# A nanobody against shikimate kinase

The target is shikimate kinase from Sphaerobacteraceae: MRIAVVGVCASGKTTIVRALRQAGYDAYVVAQEHSIIPDLWRRSRPDHVVVLEADLETIRQRRGPAWPEWLYRTQCDRLADARANATVTIDTGALTVDETVRAILAAIESRE

The starting nanobody, numbered sequentially rather than by an antibody scheme: EVQLVESGGGLVQAGGSLRLSCVASGITISGHLLAWYRQPPGNERDWVATIFRSRTRYADSVKGRFTVSRDNAKNTLYLQMNSLEPEDTATYYCWDLAYNIWGQGTLVTVSS

All structures and effects described here come from computation, not from experiment.

## Around target Gln22 and Glu109

The first mutant carries Trp95Leu in the binder's CDR3 loop, where the tryptophan lies against target Gln22 and Ala23 at the end of a helix. Computed binding goes down sharply, and the starting design remains the baseline, the best design so far. The mutant cannot be placed reliably on the target. Leucine is also hydrophobic, so the position probably depends on the breadth or shape of the indole ring.

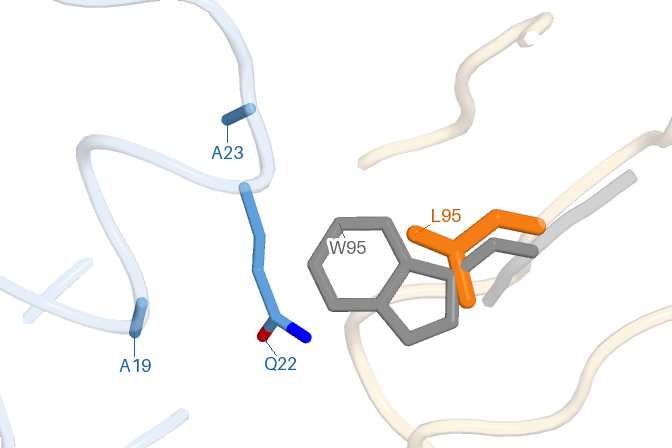
Trp95Leu, with the old side chain in gray, the new one in orange, and target Ala19, Gln22 and Ala23 in blue. Throughout, dashed lines are the polar contacts of just the one model drawn; a bond that most other predictions lack is treated as absent in the text.

Arg53Thr, in CDR2, replaces an arginine that forms a salt bridge with target Glu109. The edit is predicted to be harmless but brings no gain, so it is not kept. Threonine only grazes Glu109. The ion pair apparently contributes little, as is common where water competes for both charges.

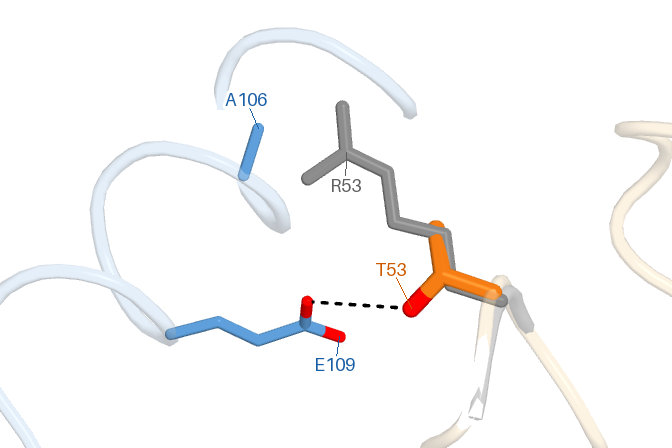
Arg53Thr beside target Ala106 and Glu109.

## The helix face at target Arg102 and Leu105

Phe52Glu and Arg57Thr alter CDR2 together. The phenylalanine rests on target Arg102 and Leu105, while the arginine hydrogen-bonds to the backbone of target Gly24 and lies against Tyr25 next to it. The pair is predicted to be severely damaging, and no dependable complex emerges. A carboxylate may be unwelcome beside Leu105, and threonine may be too short to reach Gly24, but the two effects cannot be separated.

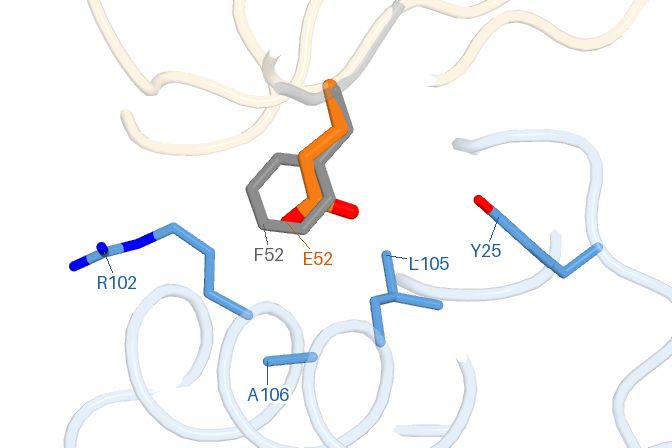
Phe52Glu overlaid on the baseline pose, near target Tyr25, Arg102, Leu105 and Ala106.

The next mutant introduces two tyrosines: Leu33Tyr in CDR1, where leucine touches target Ala23, and Arg53Tyr at the salt bridge to target Glu109. It ranks far lower than the baseline, with no well-defined position on the target. Since binder position 53 has already tolerated threonine, the lost charge is an unlikely explanation. The bulk of one ring or both is more plausible.

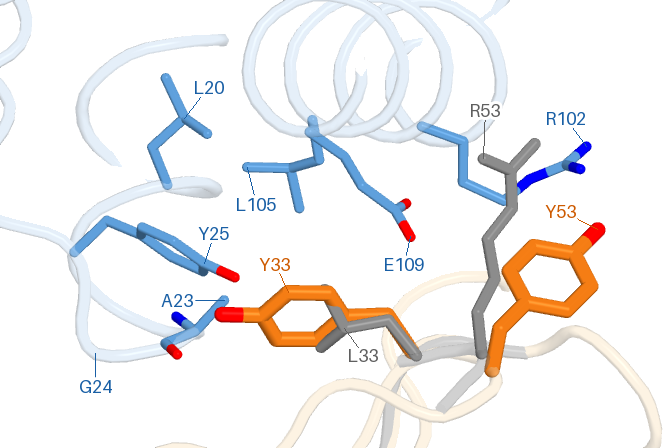
Leu33Tyr and Arg53Tyr overlaid on the baseline pose, with target residues including Ala23, Leu105 and Glu109.

Gly31Leu and Leu33Ile both fall in CDR1, where the glycine just brushes target Arg102 and the leucine sits on target Ala23. Computed binding goes up, and this mutant becomes the baseline. Binder Ile33 now nestles against target Val101, Arg102 and Leu105, while binder Leu31 still only skims Arg102. Elsewhere, binder Leu97 loses its contact with Val101. The contacts suggest that the β-branched isoleucine suits this largely nonpolar patch, although neither edit is tested alone.

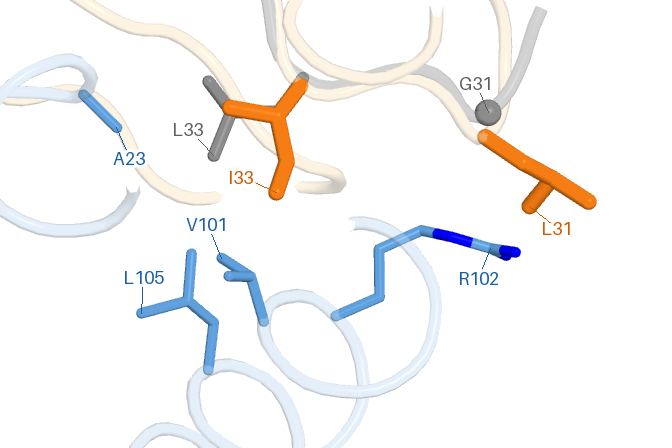
Leu33Ile and Gly31Leu with target Ala23, Val101, Arg102 and Leu105.

## The backbone at target Ala23 and the adjoining helix face

Thr50Trp replaces a CDR2 threonine that touches target Ala23 and hydrogen-bonds to its backbone. It comes with Trp95Ile, which removes the ring lying on target Gln22. Together they are predicted to be very harmful, and the binding geometry becomes uncertain. Tryptophan may crowd a site suited to a small hydroxyl side chain, and the earlier Trp95Leu result suggests that losing the indole at 95 could be enough by itself.

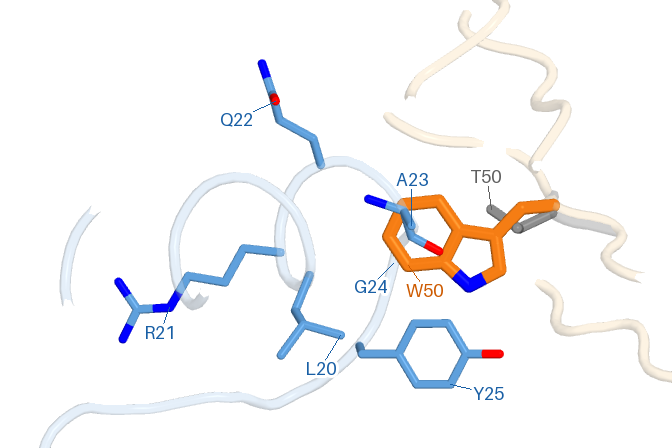
Thr50Trp overlaid on the baseline pose, beside the target stretch from Leu20 to Tyr25.

Thr50Met and Phe52Gln change the hydrogen-bond partner of target Ala23 and the ring covering target Arg102 and Leu105. Computed binding goes down steeply, leaving no trustworthy arrangement of the two proteins. Methionine has no hydroxyl to offer the backbone, and glutamine puts a polar amide on a nonpolar surface. Either could account for the loss.

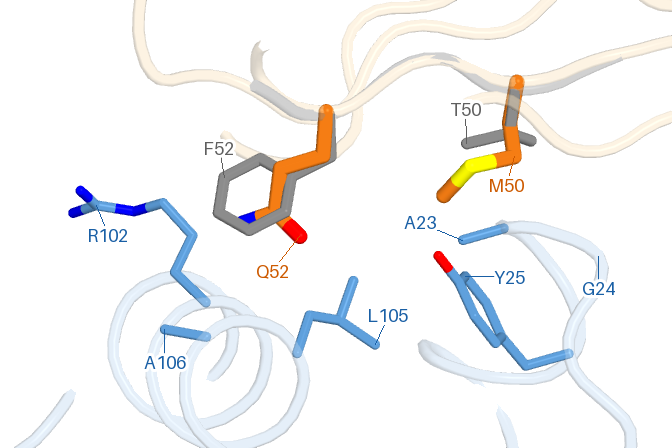
Phe52Gln and Thr50Met overlaid on the baseline pose, near target Ala23, Tyr25, Arg102 and Leu105.

In Ile33Arg with Arg55Ile, the first edit replaces the side chain seated on target Val101, Arg102 and Leu105. The second removes a CDR2 arginine that lies along target Glu109 and pairs with target Glu112. This mutant ranks far lower and has no reliable fit. One possible cause is the long, positive side chain at binder position 33, which would face both nonpolar residues and the like charge of Arg102.

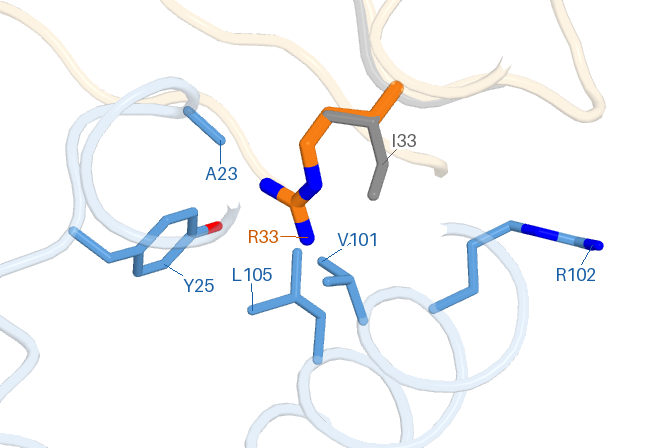
Ile33Arg overlaid on the baseline pose, among target Ala23, Tyr25, Val101, Arg102 and Leu105.

Ile33Glu brings the opposite charge to the same helix contact, and Thr50Trp again replaces the threonine bonded to target Ala23. The combination is predicted to be highly damaging, and its contacts cannot be established. Any attraction between glutamate and target Arg102 seems insufficient to offset a partly buried charge, an oversized residue at binder position 50, or both.

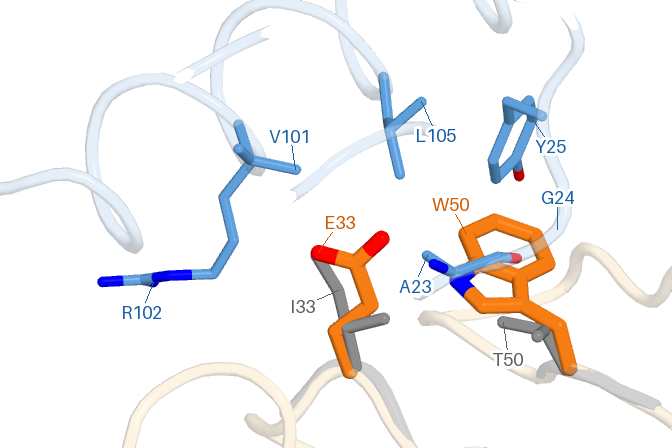
Ile33Glu and Thr50Trp overlaid on the baseline pose, near target Ala23, Val101, Arg102 and Leu105.

Leu31Ser and Phe52Gly shrink two side chains, one at the fringe of target Arg102 and the other lying across that residue and target Leu105. Computed binding goes down by a wide margin, with no convincing docked structure. Glycine leaves nothing in place of the phenyl ring, which probably matters more than the change to the peripheral leucine.

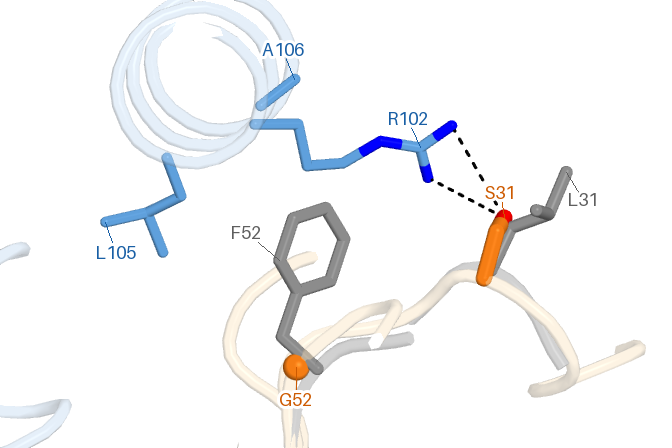
Phe52Gly and Leu31Ser beside target Arg102, Leu105 and Ala106.

## CDR2 between the target's acidic patch and Gly24 loop

Arg55Thr and Arg57Tyr remove two arginines, the first in contact with target Glu109 and Glu112, the second with target Gly24 and Tyr25. The double mutant is predicted to be strongly harmful and finds no settled orientation. The cause could be the lost salt bridge, the lost backbone hydrogen bond or a poor fit of the new side chains. This mutant alone cannot distinguish them.

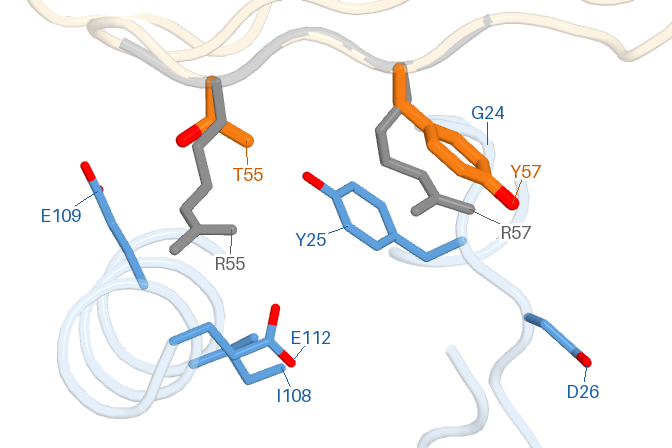
Arg57Tyr and Arg55Thr overlaid on the baseline pose, near target Gly24, Tyr25, Glu109 and Glu112.

Arg55Ser, on its own, shortens the side chain that runs along target Glu109 and forms the salt bridge with target Glu112. It is predicted to be advantageous and joins the baseline. Serine makes only a glancing contact with Glu109, so the contacts do not explain the gain. Perhaps holding a long, flexible arginine in place costs more than its ion pair returns.

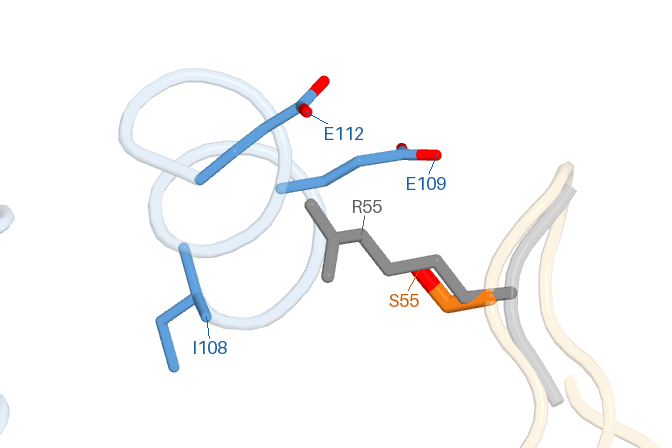
Arg55Ser with target Ile108, Glu109 and Glu112.

Arg57Tyr is now made singly, at the residue that bonds to the backbone of target Gly24 and leans on target Tyr25. The mutant ranks far lower, and no credible complex is obtained. This edit could therefore explain the earlier result for Arg55Thr with Arg57Tyr. A rigid phenol presumably cannot reproduce the way arginine extends a hydrogen-bond donor to the backbone while lying against the neighboring ring.

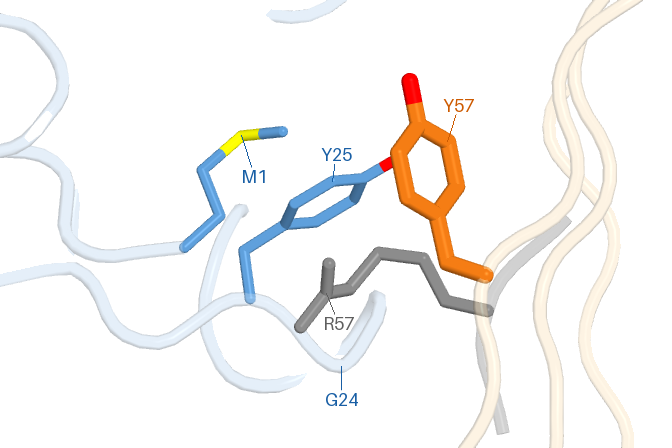
Arg57Tyr beside target Met1, Gly24 and Tyr25.

Thr50Asp and Phe52Asn place short polar groups at the contact with target Ala23 and at the contact with target Arg102 and Leu105. Computed binding goes down heavily. The nanobody is modelled in a different pose, in which its Asp50 forms a salt bridge with target Arg2. Its Asn52 hydrogen-bonds to target Arg21, Asp26 and the backbone of Ala27, and touches target Tyr28. These new polar contacts more likely reflect the loss of the original fit than a useful alternative site.

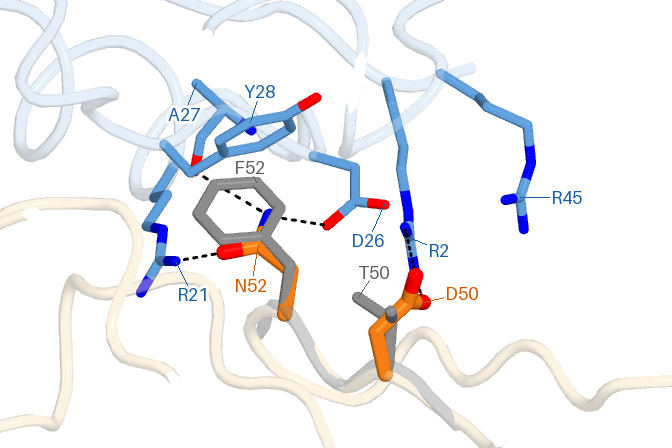
Phe52Asn and Thr50Asp, with the binders superimposed, near target Arg2, Arg21, Asp26, Ala27 and Tyr28.

## Target Asp98, Glu109 and the stretch from Gln22 to Tyr25

Ser54Phe replaces a CDR2 serine that hydrogen-bonds to target Glu109, and Ala98Lys lengthens a CDR3 residue touching target Asp98. The pair is predicted to be helpful, and both edits enter the baseline. Binder Phe54 lies against Glu109 and bonds to it through the main chain, and binder Ser55 gains a backbone hydrogen bond to the same glutamate. Binder Lys98 rests on target Asp98, with complementary charge but no modelled salt bridge. A closer fit of CDR2 around Glu109 is a plausible reason, though either edit may contribute.

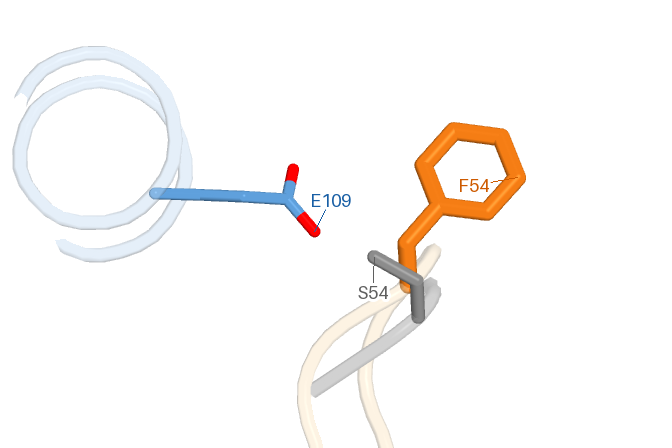
Ser54Phe beside target Glu109.

Trp95Tyr exchanges one aromatic residue for another at the contact with target Gln22. The edit is predicted to be very damaging, and the nanobody's placement becomes unreliable. Taken with Trp95Leu, this suggests that neither aromatic nor hydrophobic character suffices, and that the site needs the larger, two-ring surface of tryptophan.

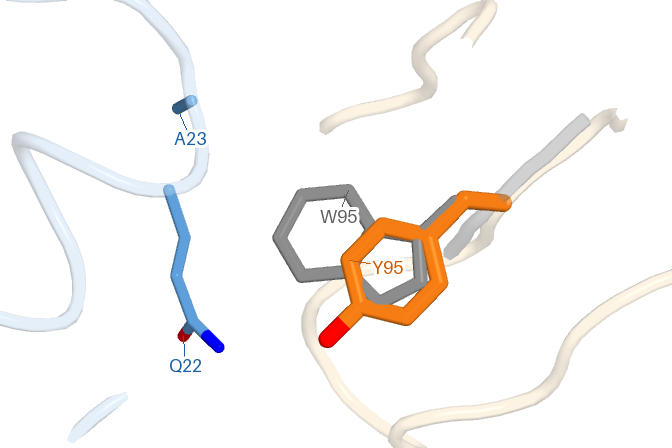
Trp95Tyr overlaid on the baseline pose, next to target Gln22 and Ala23.

Thr50Pro and Arg57Lys alter the residues that hydrogen-bond to the target backbone at Ala23 and Gly24, respectively. The mutant ranks much lower and yields no clear binding mode. Proline lacks the hydroxyl and may distort the binder's strand, while lysine keeps the charge but not the flat guanidinium group. With proline present, the result does not show whether lysine alone would be tolerated.

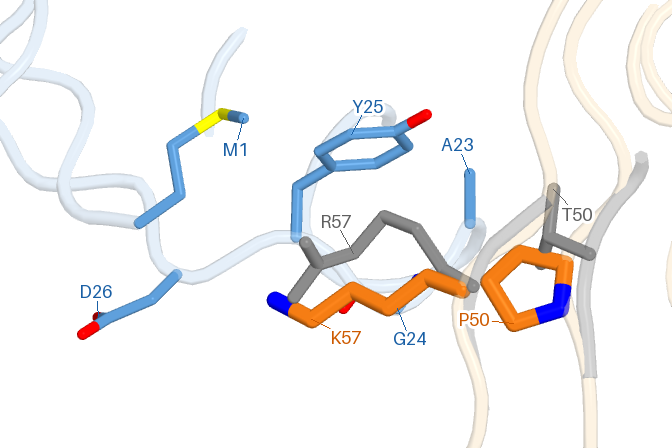
Thr50Pro and Arg57Lys overlaid on the baseline pose, near target Ala23, Gly24, Tyr25 and Asp26.

Thr50Ser keeps the hydroxyl facing target Ala23, and Phe52Leu keeps a nonpolar group where the ring now covers target Arg102, Leu105 and Ala106. Computed binding goes down greatly, and no pose can be assigned with confidence. Shape thus appears to matter as well as chemical class at one or both positions. Threonine's methyl may orient its hydroxyl, and leucine may cover too little of the helix.

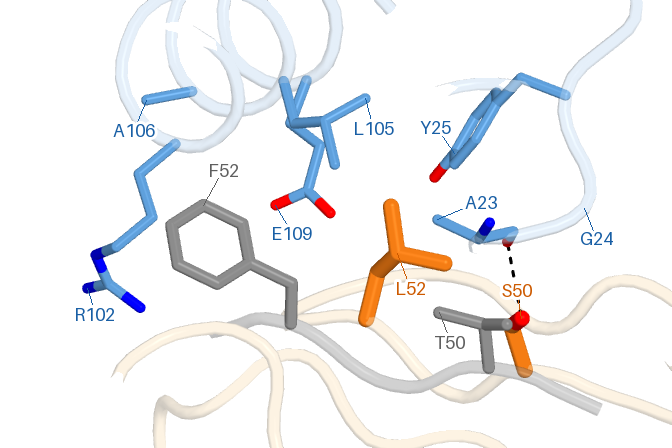
Phe52Leu and Thr50Ser with target residues including Ala23, Arg102, Leu105 and Ala106.

## The interface as a whole

The best design carries Gly31Leu, Leu33Ile, Ser54Phe, Arg55Ser and Ala98Lys. It ranks far higher than the starting nanobody, and its interface is predicted with confidence.

Its sequence is: EVQLVESGGGLVQAGGSLRLSCVASGITISLHILAWYRQPPGNERDWVATIFRFSTRYADSVKGRFTVSRDNAKNTLYLQMNSLEPEDTATYYCWDLKYNIWGQGTLVTVSS

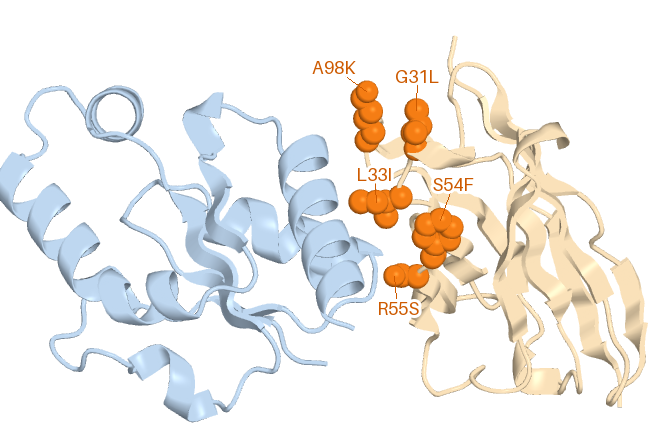
The final complex, with the target in pale blue, the binder in pale orange and the side chains that differ from the start as orange spheres.

Along the target stretch from Gln22 to Tyr25, the predictions favor backbone hydrogen bonds flanked by aromatic surfaces. Binder Thr50 and Arg57 bond to target Ala23 and Gly24, and binder Trp95 covers target Gln22. The binder's framework residues Tyr37 and Trp47 also meet this stretch but are never varied. Single edits support keeping Trp95 and Arg57, whereas the case for Thr50 rests on paired edits.

On the target helix bearing Val101, Arg102 and Leu105, the predictions favor well-fitted nonpolar side chains, with isoleucine at binder position 33 and phenylalanine at 52, again on the evidence of paired edits. The acidic edges allow more freedom. Salt bridges from binder positions 53 and 55 each appear dispensable, and the preferred combination has a small serine at 55, with phenylalanine at 54 against target Glu109 and lysine at 98 against target Asp98.

The predictions disfavor designs that put charged or polar groups on the nonpolar helix face, shrink the rings at binder positions 52 and 95, or replace Thr50 or Arg57, even when the substitution looks conservative.